The target is a phage tail tube assembly chaperone from Pediococcus acidilactici: MQMKIKSLGMKKAVKVKENIHNQNLIMETQLALLKMQDDTSDEMTMVEEIESQLKLTKQVIDFIKTILKLDDKKVKQIEEDLSFDDLADVVSEIILRFQGATDEDIEKVKEEQKKIAKENQDPLEEKSDSEKSE

The starting binder is a nanobody, numbered sequentially along its chain: QVQLVESGGGLVQAGGSLRLSCAASGFTLRLGTIHWYRQAPGKEREWVAAINGLNGNTHYADSVKGRFTISRDNAKNTVYLQMNSLKPEDTAVYYCNVDNYISVFQTLNYWGQGTQVTVSA

Predicted structure:
Amino acid sequence: MQMKIKSLGMKKAVKVKENIHNQNLIMETQLALLKMQDDTSDEMTMVEEIESQLKLTKQVIDFIKTILKLDDKKVKQIEEDLSFDDLADVVSEIILRFQGATDEDIEKVKEEQKKIAKENQDPLEEKSDSEKSE
Amino acid sequence: QVQLVESGGGLVQAGGSLRLSCAASGFTLRLGTIHWYRQAPGKEREWVAAINGLNGNTHYADSVKGRFTISRDNAKNTVYLQMNSLKPEDTAVYYCNVDNYISVFQTLNYWGQGTQVTVSA
């Protein structure tokens, strides 16, 4: 498939093969992100937490570089310009596009992400049971 | 406002067919994984089938393989469950469930109200 991530400032799409190698890279990166989220409440020392975060950030950047075939100039720009949350959003987009998401699909997801972020900053309490259909 | 509405249930004789529909409003089914579950009276809710909204990959419980087919119509924002060769043990309330993708860290899960399927001997 062809993939272009606007948030990284890509001008041209790159070919991303729908093969086991790329599927495993995606799943390994997603798993690492999920494990870090789970482990932050455990009995880790501050040193271990910092080391784990540095390792994860490097893993995520290396993944993005590899899957999108980015050169060292773009990687340096990413390290200088993007937060870790921005990197996680890029991984989220890569996952969706690998599954067949279009530019329109991605824009809908980003709109929903913004809506959730705004609700978390709003002093009004969210009623979760009123938002579910059961 | 997010809603899932199931329809197409009813009474049918063994060996017959029904087609269930799950229509979504307030979000796009294409961005989620859509499931059918069923629950017979006095029993635990059991998983029946799933479809990935983006890639169209399908999965089925062993008890329904070869008899049931899950499909989608993205233009109508609707998922279907075609149920053939129905048996009395297929009698249950059928529920649509959606895991809607938000990020690598989060999905939002929604349930429909259910539709009754009754298969007479």

The site is mostly helical. The binder's CDR3 lies against target residues from Gln30 to Gln37, Ala88 to Leu96, and Glu112 to Ile116. CDR2 meets a short target loop just after Gln99, and CDR1 reaches target Asp105 and Val109. All structures and binding outcomes here are computed predictions, not measurements. Each round changes the parent, the best design so far.

## Round 1: CDR3 position 101

Does tyrosine 101 to leucine weaken the interaction? Yes, it is predicted to. Binder Tyr101 rests on target Ser92 and Leu96, while the leucine variant has no reliable pose. A flat ring may cover this helix surface better than a branched chain.

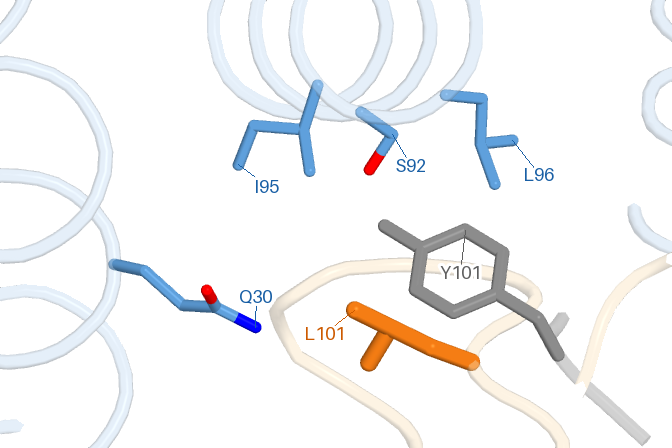
Tyrosine 101 to leucine near target Ser92 and Leu96, with the old side chain gray, the new one orange and target residues blue. These views use one predicted model apiece and draw its polar contacts as dashes; only those that persist from model to model count as bonds in the text.

## Round 2: CDR3 position 110

Does predicted binding get worse or better with tyrosine 110 to aspartate? Most likely neither, so the parent stays. Neither side chain holds a steady target contact. The binder shifts, trading some contacts for others with no apparent net benefit.

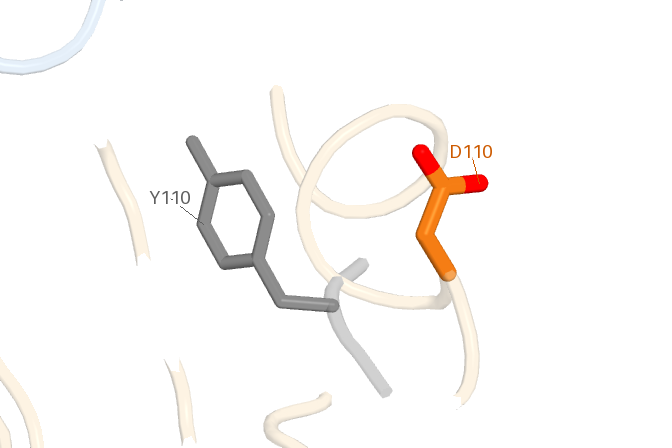
Tyrosine 110 to aspartate, with the old binder laid onto the new pose and no target residue close enough to draw.

## Round 3: CDR3 positions 104 and 105

Is binding preserved, improved or reduced following valine 104 to tyrosine and phenylalanine 105 to methionine? Preserved, by prediction, and neither change is kept. In a shifted pose, binder Tyr104 hydrogen-bonds to target Gln30 and Gln37 but loses valine's backbone bond to Ser92. Binder Met105 gives up target Leu33 and Gln37 and reaches Phe84. The gains and losses seem to cancel.

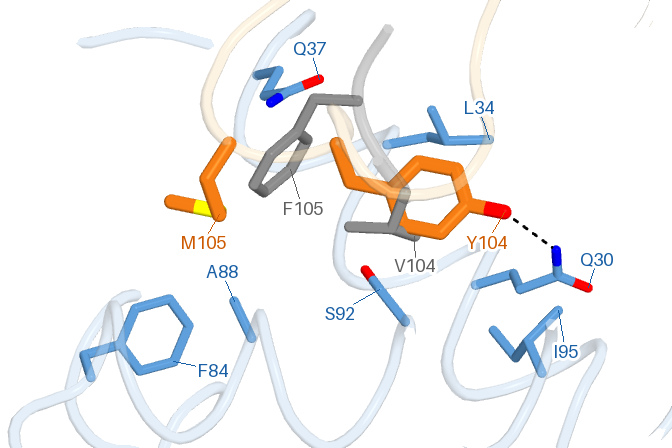
Valine 104 to tyrosine and phenylalanine 105 to methionine, with target Gln30, Gln37, Phe84 and Ser92.

## Round 4: CDR1 and CDR2

Is arginine 30 to threonine with leucine 54 to isoleucine an upgrade or a downgrade? A predicted downgrade. Binder Arg30 forms a salt bridge with target Asp105 and a hydrogen bond to the Gly100 backbone. Threonine loses both, touching target Val109 instead, while binder Ile54 keeps leucine's contacts and adds target Gly100. The lost charge pair is a plausible cause, though either change could contribute.

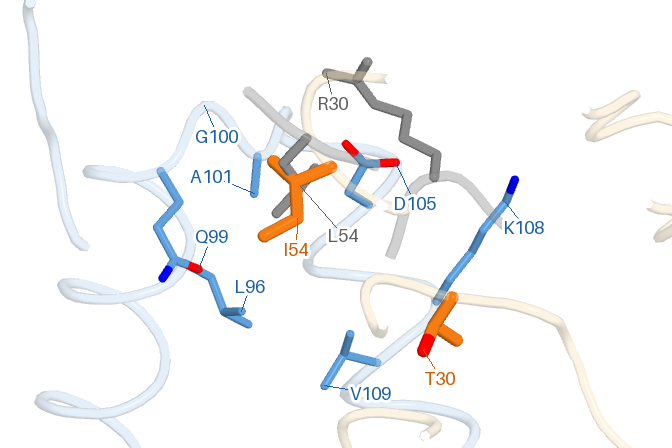
Arginine 30 to threonine and leucine 54 to isoleucine, with target Gln99, Gly100, Asp105 and Val109.

## Round 5: CDR2 positions 54 and 55

Is the variant with leucine 54 to isoleucine and asparagine 55 to arginine worse than the parent? Yes, it is modelled as worse. The pose moves, and the backbone hydrogen bond between binder Asn55 and target Gln99 disappears, leaving arginine without a stable partner. Binder Ile54 trades target Ala101 for Gly100. Isoleucine has now appeared in two weaker variants, but never alone.

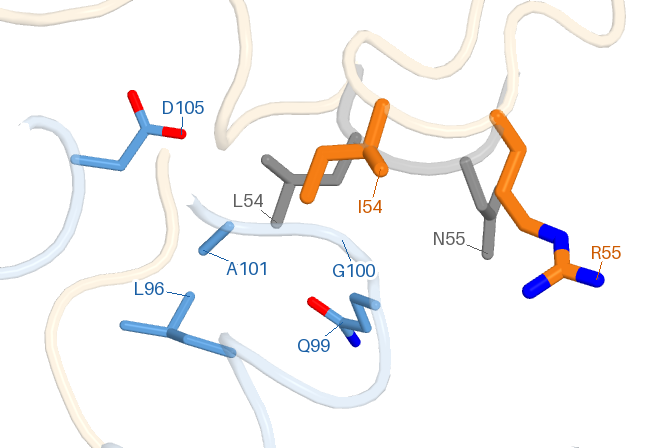
Leucine 54 to isoleucine and asparagine 55 to arginine, with target Gln99, Gly100 and Ala101.

## Round 6: CDR1 and CDR3

Should arginine 30 to valine with phenylalanine 105 to isoleucine bind worse than the parent? Yes, the prediction is far worse, with no dependable pose. Valine cannot form a salt bridge with target Asp105, and isoleucine replaces a ring that lies on target Leu33, Gln37 and Ala88. Their effects cannot be separated.

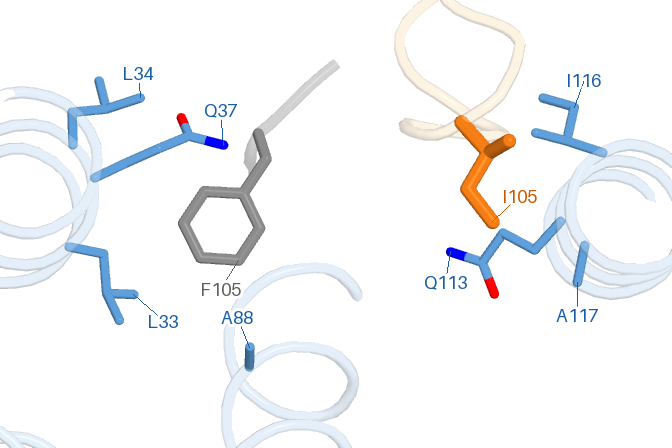
Phenylalanine 105 to isoleucine, laid onto the parent's pose beside target Leu33, Gln37 and Ala88.

## Round 7: positions 31 and 106

Does leucine 31 to methionine with glutamine 106 to phenylalanine weaken the interaction? Yes, in the model. Both new side chains reach target Leu96, and binder Phe106 also meets target Val109 and Gln113. But the pose shifts: binder Tyr101 leaves target Leu96, and binder Ile102 loses target Ile116 and its backbone bond to Gln113. The new contacts may displace more useful ones.

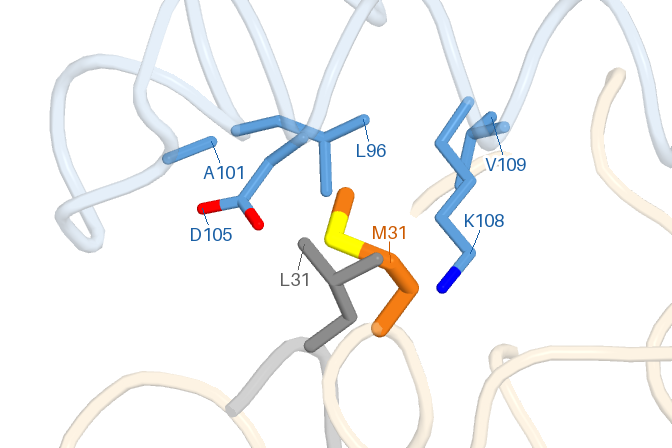
Leucine 31 to methionine, with target Leu96, Asp105 and Val109.

## Round 8: CDR3 positions 106 and 108

Does binding get worse or better with glutamine 106 to leucine and leucine 108 to glutamate? Most likely neither, the model suggests, so the parent stands. Binder Leu106 settles against target Ile116, which glutamine only grazes. Binder Glu108 gives up leucine's contact with that same residue and brings a negative charge near target Glu112, possibly offsetting any gain.

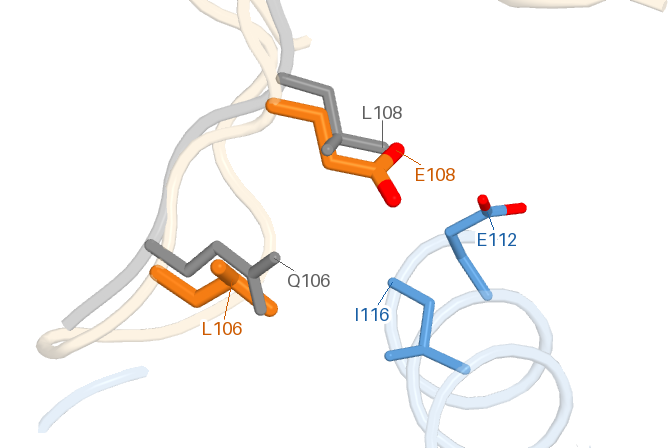
Glutamine 106 to leucine and leucine 108 to glutamate, with target Glu112 and Ile116.

## Round 9: CDR1 positions 30 and 31

Is binding preserved, improved or reduced following arginine 30 to glutamate and leucine 31 to isoleucine? Greatly reduced, by prediction, and no convincing pose emerges. Glutamate turns the attraction to target Asp105 into a likely repulsion. That seems more disruptive than exchanging leucine for its isomer against target Asp105 and Val109, though this round cannot separate them.

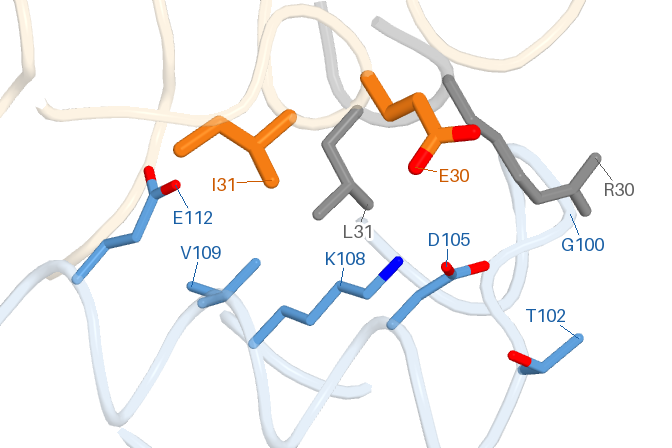
Arginine 30 to glutamate and leucine 31 to isoleucine, with target Asp105 and Val109.

## Round 10: positions 28 and 54

Is threonine 28 to tryptophan with leucine 54 to histidine an upgrade or a downgrade? A large predicted downgrade. In the parent, binder Thr28 only brushes target Lys108, and binder Leu54 nestles against target Gln99 and Ala101. Tryptophan adds bulk and histidine adds polarity, but with no trustworthy pose the cause stays open.

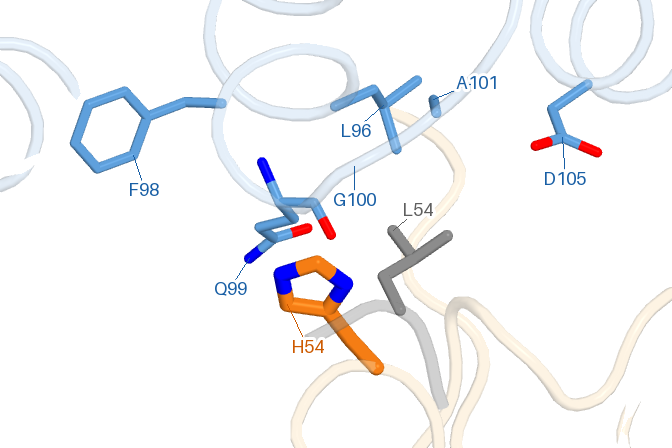
Leucine 54 to histidine, with target Gln99, Gly100 and Ala101.

## Round 11: CDR3 position 100

Is the asparagine 100 to histidine variant worse than the parent? No, it is predicted to be better, and becomes the parent. Binder Asn100 has no steady partner, whereas histidine rests against target Glu112 and hydrogen-bonds to it. The larger side chain apparently spans a gap to the carboxylate. Nearby, binder Tyr101 gains a hydrogen bond to the backbone of target Ser92.

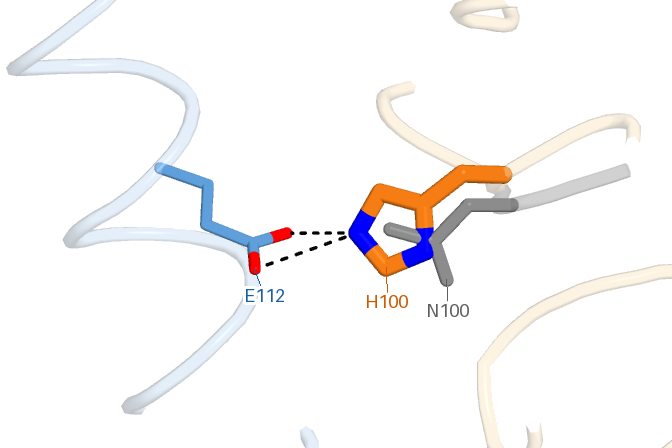
Asparagine 100 to histidine, with target Glu112.

## Round 12: CDR3 positions 104 and 105

Should valine 104 to phenylalanine with phenylalanine 105 to asparagine bind worse than the parent? Yes, it is expected to. Binder Phe104 adds target Val91, but the backbone bond to target Ser92 goes, as does binder Tyr101's bond to that residue. Binder Asn105 leaves target Leu33 and only skims Gln37 and Ala88. Either the lost bonds or the thinner packing could explain the decline.

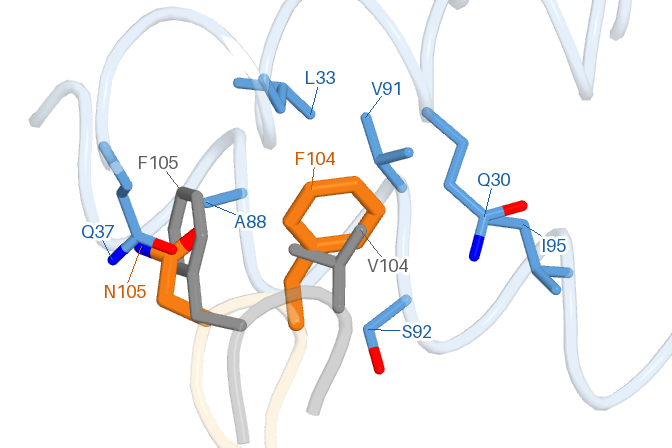
Valine 104 to phenylalanine and phenylalanine 105 to asparagine, with target Leu33, Gln37, Val91 and Ser92.

## Round 13: CDR3 positions 101 and 105

Does tyrosine 101 to phenylalanine with phenylalanine 105 to threonine weaken the interaction? No, the predicted interaction tightens greatly, and both changes carry forward. Binder Phe101 keeps a ring on target Ser92 and Leu96, without tyrosine's hydrogen bond. Binder Thr105 sits on target Leu33 and Leu34, leaving Gln37 and Ala88.

Binder Val104 gains target Val91 and a backbone bond to Gln30, although binder His100 loses its bond to target Glu112. The smaller side chains may let the loop seat more closely, but the credit belongs to the pair.

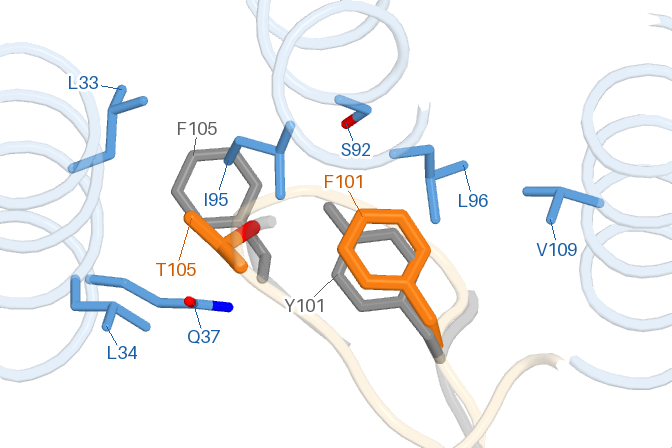
Tyrosine 101 to phenylalanine and phenylalanine 105 to threonine, with target Leu33, Leu34, Ser92 and Leu96.

## Round 14: positions 31 and 106

Does predicted binding get worse or better with leucine 31 to isoleucine and glutamine 106 to leucine? Better, most likely, and this becomes the parent. Binder Ile31 touches target Asp105 and Val109 just as leucine does, and binder Leu106 has no lasting contact, so their own contacts do not explain the gain. Elsewhere, binder His100 regains target Glu112, while binder Leu108 loosens from target Ile116. Isoleucine's tolerance here points to glutamate as the likelier problem in round 9.

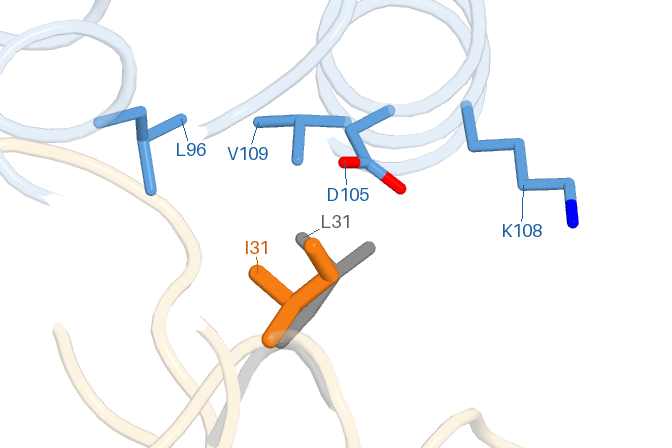
Leucine 31 to isoleucine, with target Asp105 and Val109.

## Round 15: positions 27 and 106

Is binding preserved, improved or reduced following phenylalanine 27 to tyrosine and leucine 106 to glycine? Sharply reduced, in the model. Binder Tyr27 presses on target Glu112, and binder Gly106 grazes target Gln37. As the pose shifts, binder His100 and Asn55 lose their hydrogen bonds to target Glu112 and Gln99, respectively. Tyrosine may crowd the histidine, or glycine may make CDR3 too flexible.

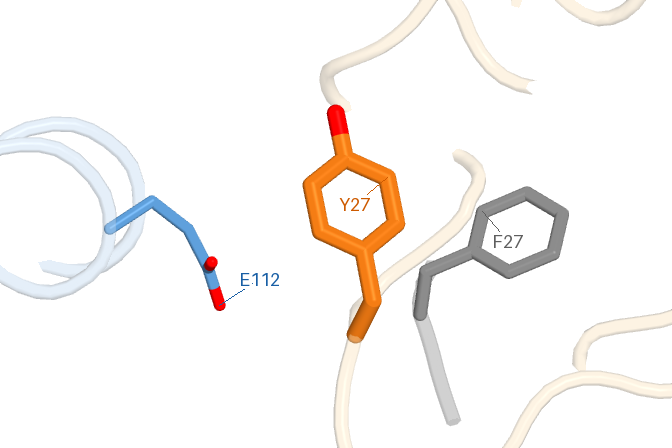
Phenylalanine 27 to tyrosine, with target Glu112.

## Round 16: CDR3 positions 101 and 108

Is phenylalanine 101 to methionine with leucine 108 to tryptophan an upgrade or a downgrade? A steep predicted downgrade. Binder Phe101 spans target Ser92, Ile95 and Leu96, but methionine keeps only Ile95. Binder Trp108 gains a firmer contact with target Ile116, yet the pose moves and binder Val104 loses its bond to target Gln30. As in round 1, losing the ring looks costly, though tryptophan may share the blame.

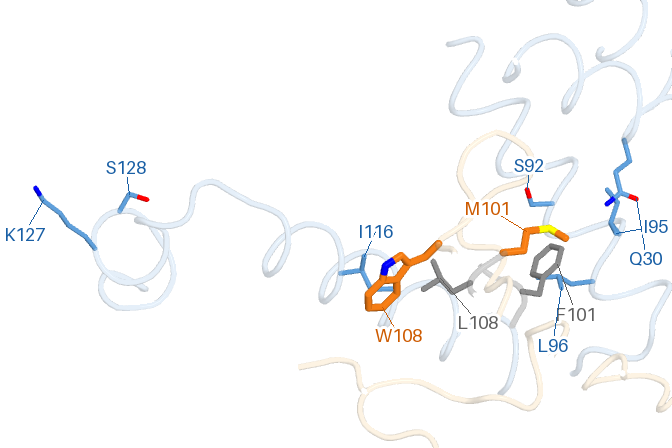
Phenylalanine 101 to methionine and leucine 108 to tryptophan, with target Ser92, Ile95, Leu96 and Ile116.

## What the target wants

The best design comes from round 14 and carries Ile31, His100, Phe101, Thr105 and Leu106. It is predicted to bind far better than the start, with a confidently modelled interface.

Its sequence is: QVQLVESGGGLVQAGGSLRLSCAASGFTLRIGTIHWYRQAPGKEREWVAAINGLNGNTHYADSVKGRFTISRDNAKNTVYLQMNSLKPEDTAVYYCNVDHFISVTLTLNYWGQGTQVTVSA

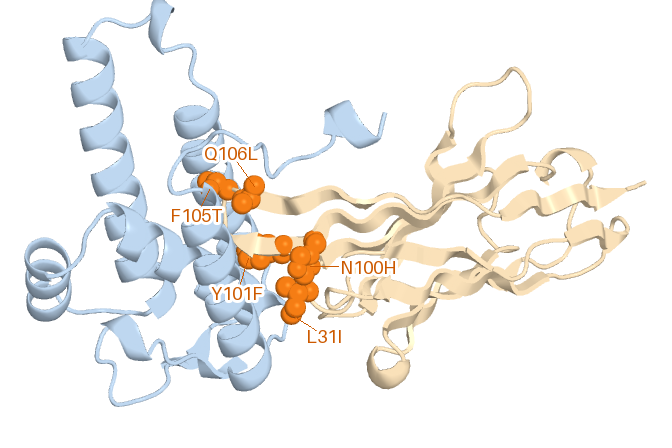
The final complex, with the target pale blue, the binder pale orange and the changed side chains as orange spheres.

The predictions favor a snug CDR3. Binder position 101 suits an aromatic ring over target Ser92, Ile95 and Leu96, and does best as phenylalanine paired with a small threonine at 105, against target Leu33 and Leu34. Binder Val104 fits among the helices and makes backbone bonds to target Gln30 and Ser92. Binder Ile102, never varied, covers target Glu112 and Ile116.

Around that core, the predictions favor complementary partners for two target acids: binder Arg30 for Asp105 and binder His100 for Glu112. They also favor a branched hydrophobic residue at binder position 31 against target Val109, and keeping binder Leu54 and Asn55 beside target Gln99.

They argue against removing the ring at binder position 101, or the positive charge at 30, although the latter was only tested alongside other changes. Extra bulk also deserves caution, since larger side chains at binder positions 104, 106 and 108 add contacts in variants that lose established hydrogen bonds and show no predicted gain.